The binder covers a helical patch on guanosine polyphosphate pyrophosphohydrolase from an unclassified Rickettsia, where nonpolar side chains and a histidine lie among several glutamates. The binder is a nanobody, and each chain is numbered sequentially rather than by an antibody scheme. All structures and effects on binding here are computed, with nothing measured at the bench.

Target: MEDINDWQVKYENCKYADRLLSKLSELNQQVTIPVNINEITKGIYYAKKYHGSQMRQSGDPYYSHPIEVAYMVAEYAVLKIPKYYRTDMIITSLLHDTIEDTTLTENMIGRVFGKQIASQVKDLTRVKSYGKISAAEIIELLFQQKKKDVLFIKLFDRLHNMQTIGAKSPEKINKIRKETMECFLTLAAHLGIGNIEKEMIKLCAQIQKMVHH

Starting nanobody: AVQLQASGGGFVQPGGSLRLSCAASGFTFSLYIMGWFRQAPGKEREFVSAINAYGTSTYYADSVKGRFTISRDNSKNTVYLQMNSLRAEDTATYYCARAKPILLPERFKRGEADVWGQGTQVTVSS

Predicted structure:
């Protein structure tokens, strides 16, 4: 299961990984505390391994989603909230769907990447011991726990899903639009990233047109 | 300083109408769920109505549905409560409230607000 000593031999580069790692090398020259490229490359390996050969409707591999979320988190952290430019934030972004969507467990993440990253990935997981909770409930819970850094990741997860919404059912599109309008816009504003708020408003209008037929 | 100033209360006969206003200052109004609560003498404060930050979702206590309408104007930092078909049991002090940041509507309905206005009296007398 765990490739702690073997992942480097098994790692296969790809255009998505290249784009992220090149960006991080650039950003590392702009900050006081650079992120650990080797650990992040290990994060990419685990994301690709556990998401496997699943494909998005765009024709991209499913694992392209968490890589793009990591890219946005890194870029906007440096631009807007430099204290969020951290190795754990980027690895958590890479792994954020793995507990929910794959066989990778919190304990496995803890053994490979440590307890902090395991806890952050669990915080982003909608399935709880008492049942699945809504996006609004996760946002409220994490905000009251003062976990704004984890919520920063959640924001970009939503943004990328909206950018790549595809041909989902009208019911799912309406749910995403309603959740975004009801809780993600105010989250973006409270985090102080108003340009993302504006982008989400634009996307909500676009996906609303997809439903009105 | 964060302030909520409610106005528009008064004396009215049953079946009449009043429009309450709540002017907000000292914070970014457009980021917050706003609402109205009321308290009659000797009773617990109770939820009346709420509106989300963007004005796209509204919530009402069952006792006021169909009679009261909440709205907001983010350019004027003001939330409104239009009260129609008023009844004697609507007599209360009406309070404007701001929800805690990032709060579920159900928790706000239970009174989880972090700023309260001074209130405005509404008296419905037969």

At the start, the binder's CDR1 loop meets target A189 and H190, CDR2 reaches E182, L185 and E197, and CDR3 lies across the surface around E140, F143 and T186. Every residue numbered above 126 belongs to the target, and every change is to the binder.

## Trial 1: Y54→R

Y54 in CDR2 rests on target L185 and hydrogen-bonds to E197. Arginine in its place is predicted to destabilize the complex. No reliable pose emerges, but this arrangement of the loops may depend on the tyrosine's ring and hydroxyl.

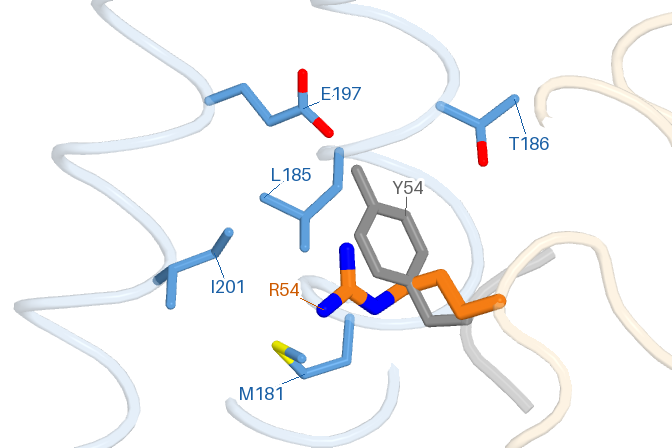
Y54→R near target L185 and E197, with the old side chain gray, the new one orange and target residues blue. Only one of the repeated predictions is pictured each time, with dashes for its possible hydrogen bonds; only those that persist from model to model count as bonds in the text.

## Trial 2: L103→K

Lysine replaces L103, a CDR3 residue that only grazes target E140. The result is a predicted loss, with the binder's placement uncertain. A nearby glutamate is apparently not enough to repay trading a nonpolar side chain for a charge.

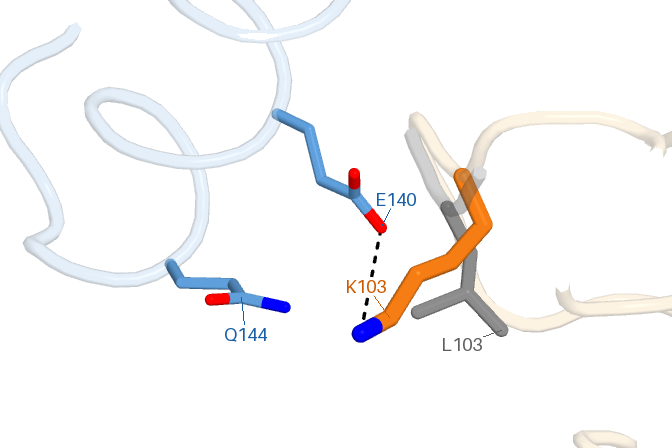
L103→K beside target E140 and Q144.

## Trial 3: Y32→V

Y32 in CDR1 lies against target H190. With valine there, the nanobody is predicted to bind more weakly. Its pose is unresolved, though a short, branched side chain plausibly fails to reach the histidine.

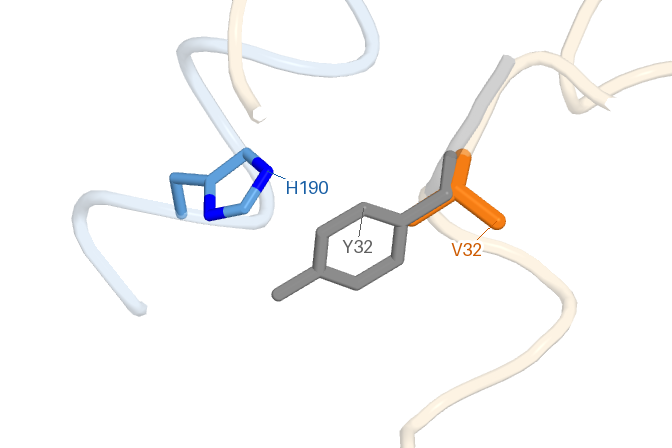
Y32→V beside target H190.

## Trial 4: K100→E

This change reverses the charge of K100, a CDR3 residue with no lasting target contact. It is expected to reduce affinity. No dependable structure shows why; repulsion from the glutamate-rich patch is one possibility.

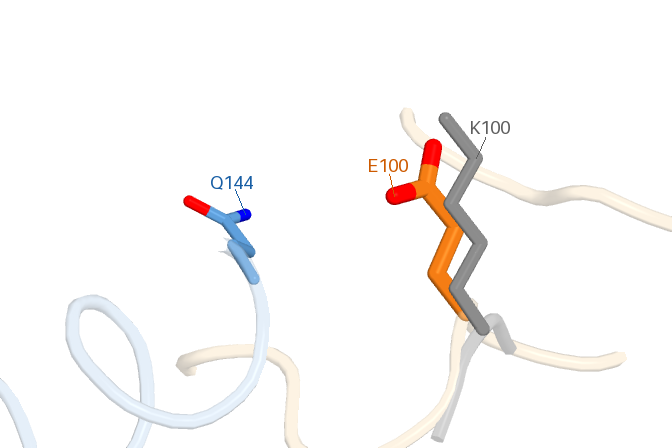
K100→E near target Q144.

## Trial 5: L104→K

L104 in CDR3 touches target A136, E137 and E140, and its backbone hydrogen-bonds to E140. Lysine brings a large predicted loss and leaves no credible pose. Despite the acidic neighbors, its charge may be poorly accommodated so close to the helix.

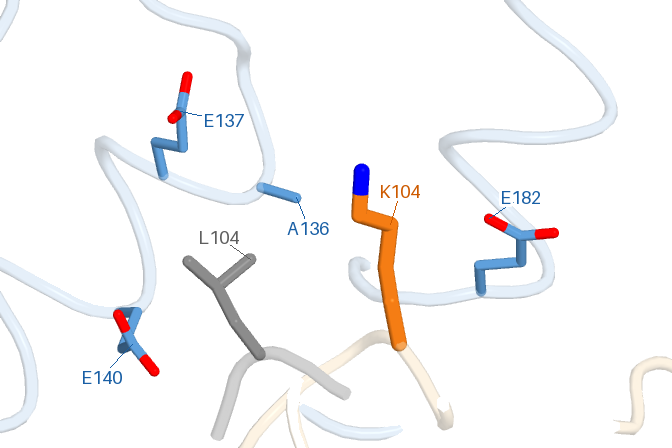
L104→K laid onto the earlier design's pose, with target A136, E137, E140 and E182.

## Trial 6: L31→R

Arginine replaces CDR1's L31, which sits against target A189 and H190 and bonds to H190 through its backbone. Binding is predicted to weaken. The variant cannot be placed with confidence, but a long, charged side chain probably suits the small nonpolar surface of A189 poorly.

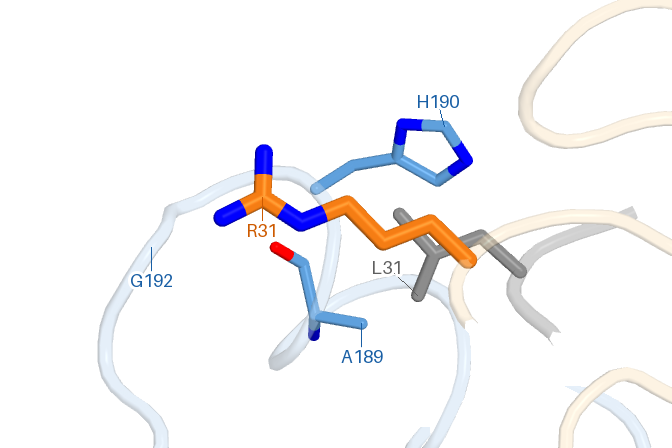
L31→R near target A189, H190 and G192.

## Trial 7: Y32→Q

Glutamine takes the place of the Y32 ring that contacts target H190. The change is predicted to destabilize the complex, and the pose is uncertain. Since neither valine nor glutamine substitutes, the broad aromatic face is likely what matters.

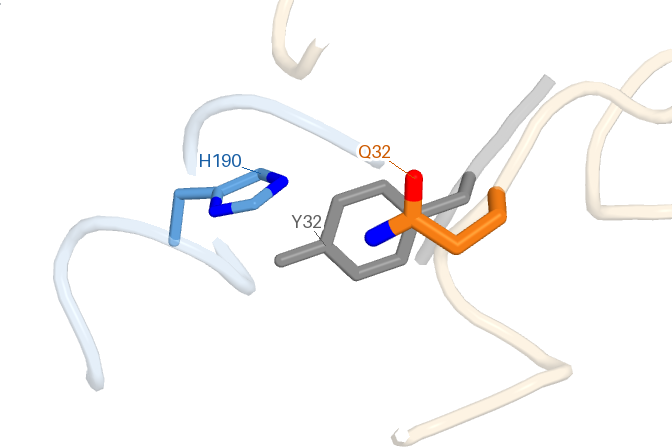
Y32→Q beside target H190.

## Trial 8: E106→K

E106 in CDR3 has no steady partner on the target. With lysine, the nanobody is predicted to bind more tightly, and this variant replaces the start as the running best.

K106 only brushes target E182. Elsewhere, binder N52 gains hydrogen bonds to the backbone of M181 and E182, and T56 to that of M181, while I102 loses its packing against I139, F143 and T186. A better charge match with the acidic surface is the likely benefit.

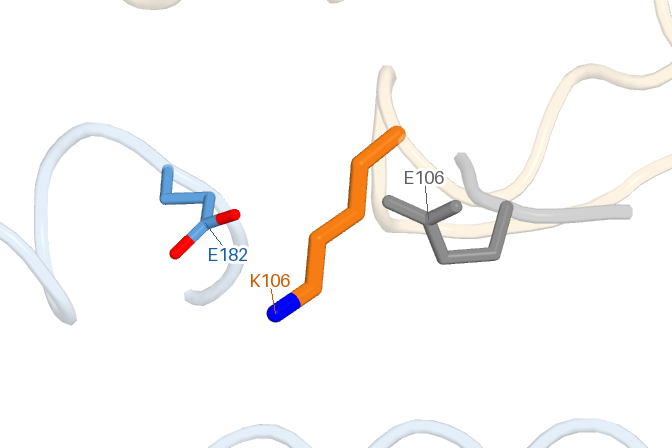
E106→K near target E182, with the old binder laid onto the new pose.

## Trial 9: T56→I

T56 in CDR2 now touches target M181 and L185 and hydrogen-bonds to the M181 backbone. Isoleucine leaves predicted affinity about the same and is not kept. It retains only the packing against M181, suggesting that the hydrogen bond adds little.

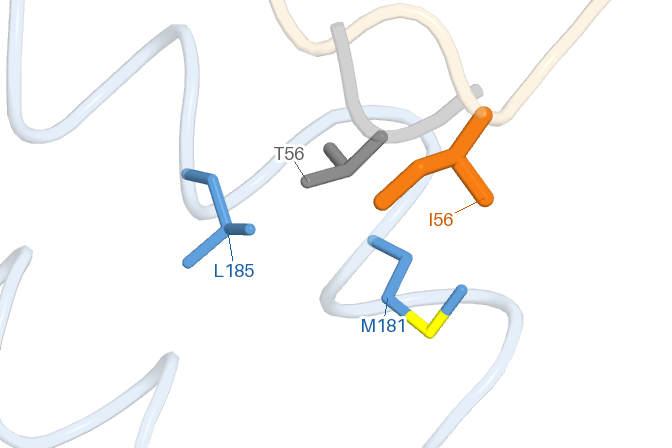
T56→I beside target M181 and L185.

## Trial 10: L31→V

Valine shortens L31, which contacts target A189 and makes a backbone hydrogen bond to H190. A predicted loss follows. Both interactions survive, so the contacts do not explain it; leucine's longer reach may give a closer fit.

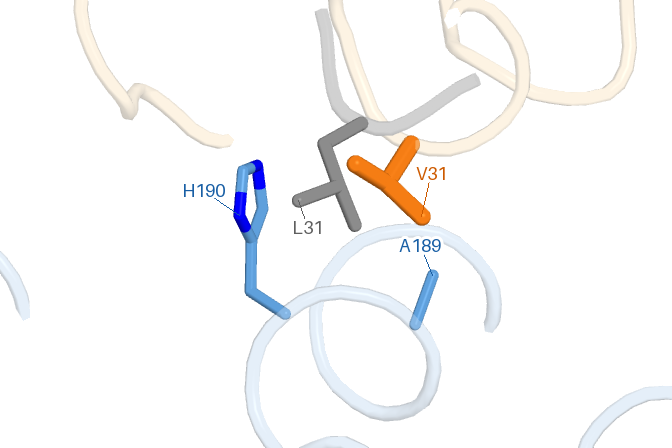
L31→V beside target A189 and H190.

## Trial 11: L104→S

In the running best, L104 lies against target A136, E140, E182 and C183, with its backbone bonded to E140. Serine is predicted to make little difference, and leucine stays.

S104 keeps the backbone bond and hydrogen-bonds to E182, while binder K106 gains a salt bridge to E182 and L103 reaches C183. These additions may offset the lost nonpolar surface.

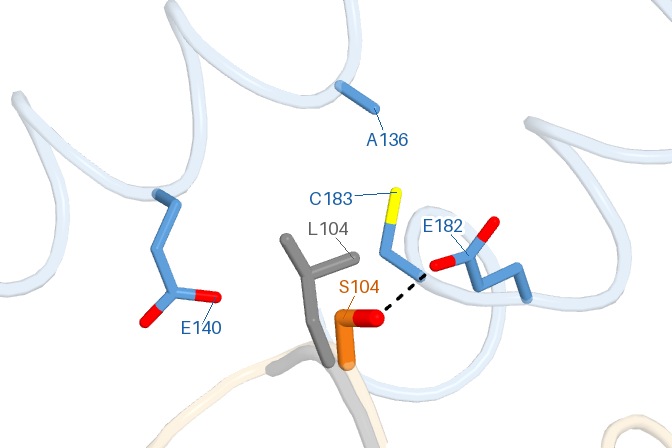
L104→S among target A136, E140, E182 and C183.

## Trial 12: L103→T

L103 now nestles among target I139, E140, F143, T186 and L187, with a backbone hydrogen bond to E140. Threonine is expected to reduce affinity sharply. No trustworthy pose remains, probably because the smaller, more polar side chain cannot fill this largely hydrophobic site.

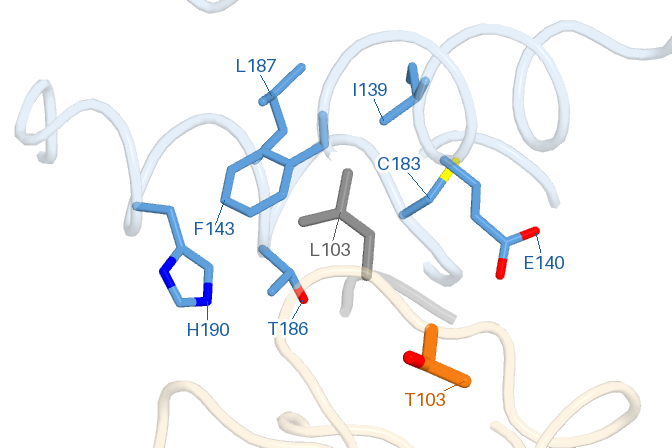
L103→T among target I139, E140, F143, T186 and L187.

## Trial 13: P101→V

P101 in CDR3 rests on target F143, and its backbone hydrogen-bonds to Q144. Valine gives a large predicted gain and joins K106 in the running best.

The pose shifts, setting V101 against E140 and Q144. Binder Y32 meets H190, and I102 gains contact with F143 and a backbone bond to E140. In CDR2, N52 loses its bonds to the target backbone and Y54 its packing on L185. Removing proline's constraint on the backbone may let CDR3 settle more favorably.

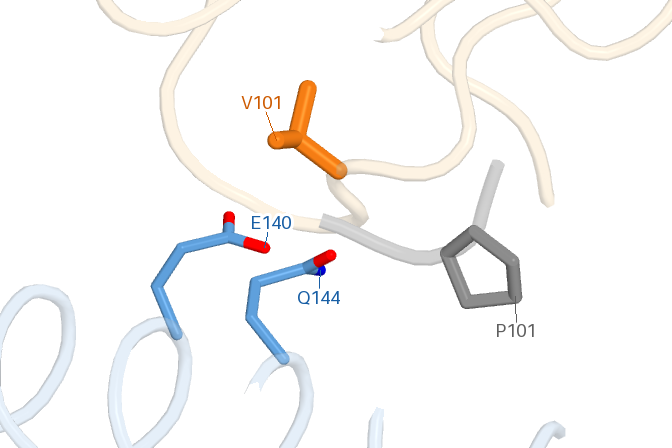
P101→V near target E140 and Q144, with the old binder laid onto the new pose.

## Trial 14: I102→Y

I102 in CDR3 contacts target F143 and H190 while its backbone bonds to E140. Tyrosine is predicted to destabilize the complex severely. The pose is unresolved, but the bulky ring may not fit beside the target's own rings.

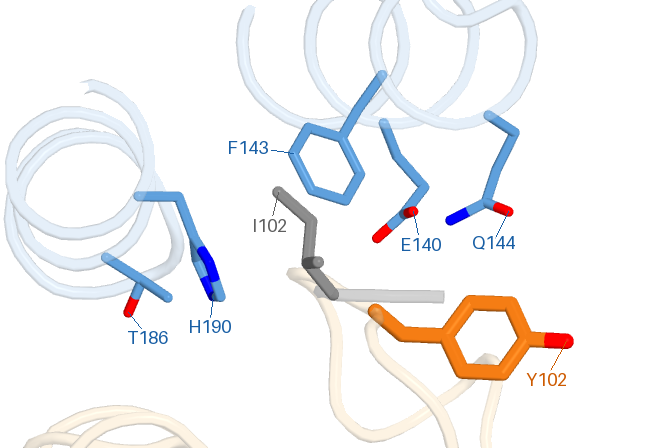
I102→Y near target E140, F143 and H190.

## Trial 15: K106→E

K106 now forms a salt bridge with target E137, and this change restores the original glutamate. The variant is predicted to bind more weakly. E106 finds no steady partner, and binder V101 loses Q144, although Y54 regains L185. The reversal supports the inference that charge matters here.

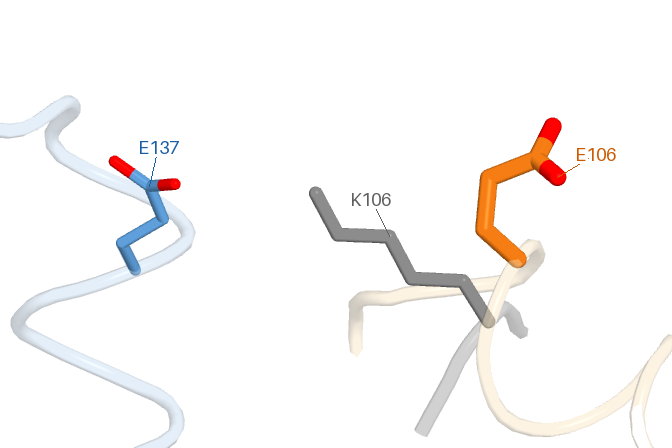
K106→E beside target E137.

## Trial 16: I102→M

Flexible methionine replaces the branched I102 that lies against target F143 and H190. The predicted loss is large.

M102 merely skims E140, F143 and Q144. Binder Y32 and V101 lose their packing, while N52 and Y54 recover their earlier contacts. Together with the tyrosine result, this suggests that the site needs isoleucine's shape as well as its hydrophobicity.

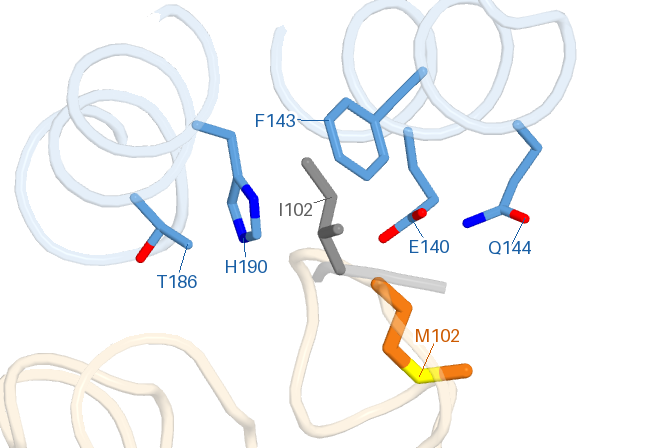
I102→M near target E140, F143, Q144 and H190.

## Trial 17: Y54→R

Arginine is tried again at Y54, which now only lightly touches target M181, E182, L185 and T186. This time it is expected to enhance affinity, and it is carried forward.

R54 lies against M181 and hydrogen-bonds to its backbone. The contrast with trial 1 probably reflects the shifted pose, in which tyrosine has little contact left to give up.

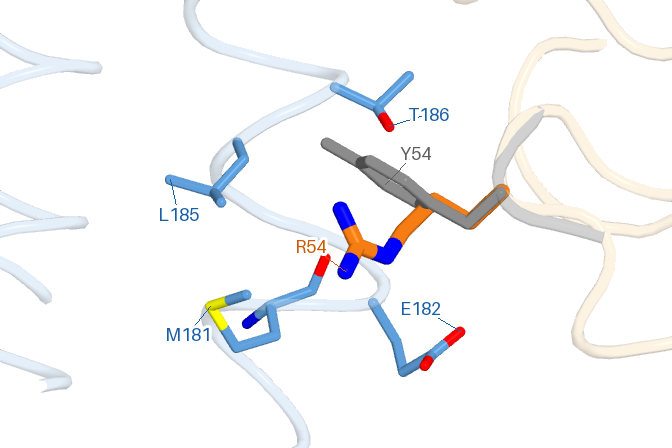
Y54→R near target M181, E182, L185 and T186.

## Trial 18: R107→L

R107 in CDR3 forms a salt bridge with target E137. Predicted binding is essentially unchanged with leucine, so arginine remains. L107 just brushes E140, and the lost bridge may be dispensable because K106 also pairs with E137 in the running best.

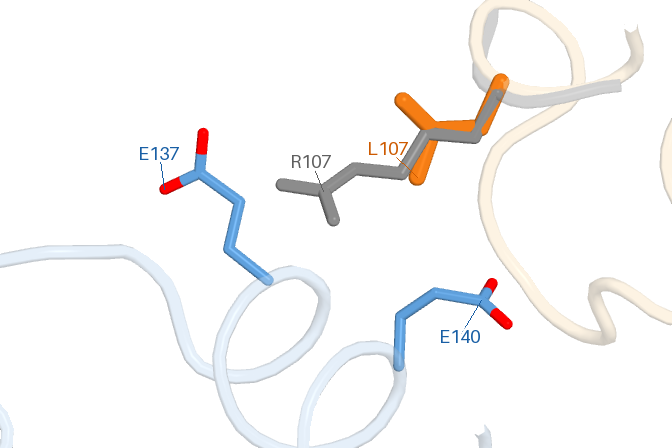
R107→L beside target E137 and E140.

## What the target favors

The best design overall combines E106→K, P101→V and Y54→R, and it is predicted to bind far more tightly than the start, with a confidently modelled interface.

Final nanobody: AVQLQASGGGFVQPGGSLRLSCAASGFTFSLYIMGWFRQAPGKEREFVSAINARGTSTYYADSVKGRFTISRDNSKNTVYLQMNSLRAEDTATYYCARAKVILLPKRFKRGEADVWGQGTQVTVSS

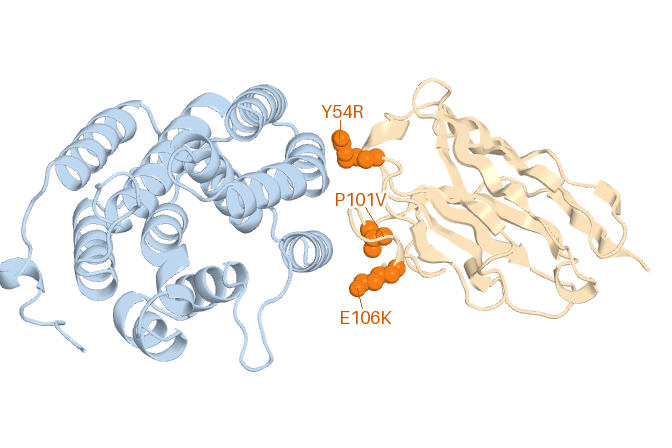
The final complex, with the target pale blue, the binder pale orange and side chains that differ from the start as orange spheres.

The predictions favor an interface centered on CDR3, where the backbone of binder residues 102 to 104 hydrogen-bonds to target E140. Valine is preferred over proline at 101, isoleucine at 102 against F143 and H190, and leucine at 103 against A136, I139, C183 and T186. Position 104 accepts leucine or serine in the setting tested. In CDR1, L31 and aromatic Y32 suit the surface at A189 and H190.

Around this core, the predictions favor lysine at 106, near target E137, while the charge at 107 appears optional. Arginine at 54 is favored with V101 and K106 present, but not in the starting design.

The changes to avoid are glutamate at 100 or 106, tyrosine or methionine at 102, and smaller side chains at 31, 32 or 103. Acidic as the target patch is, positive charge at 31, 103 or 104 also brings predicted losses in the starting design, so charge matching appears to help only where it leaves the nonpolar fit intact.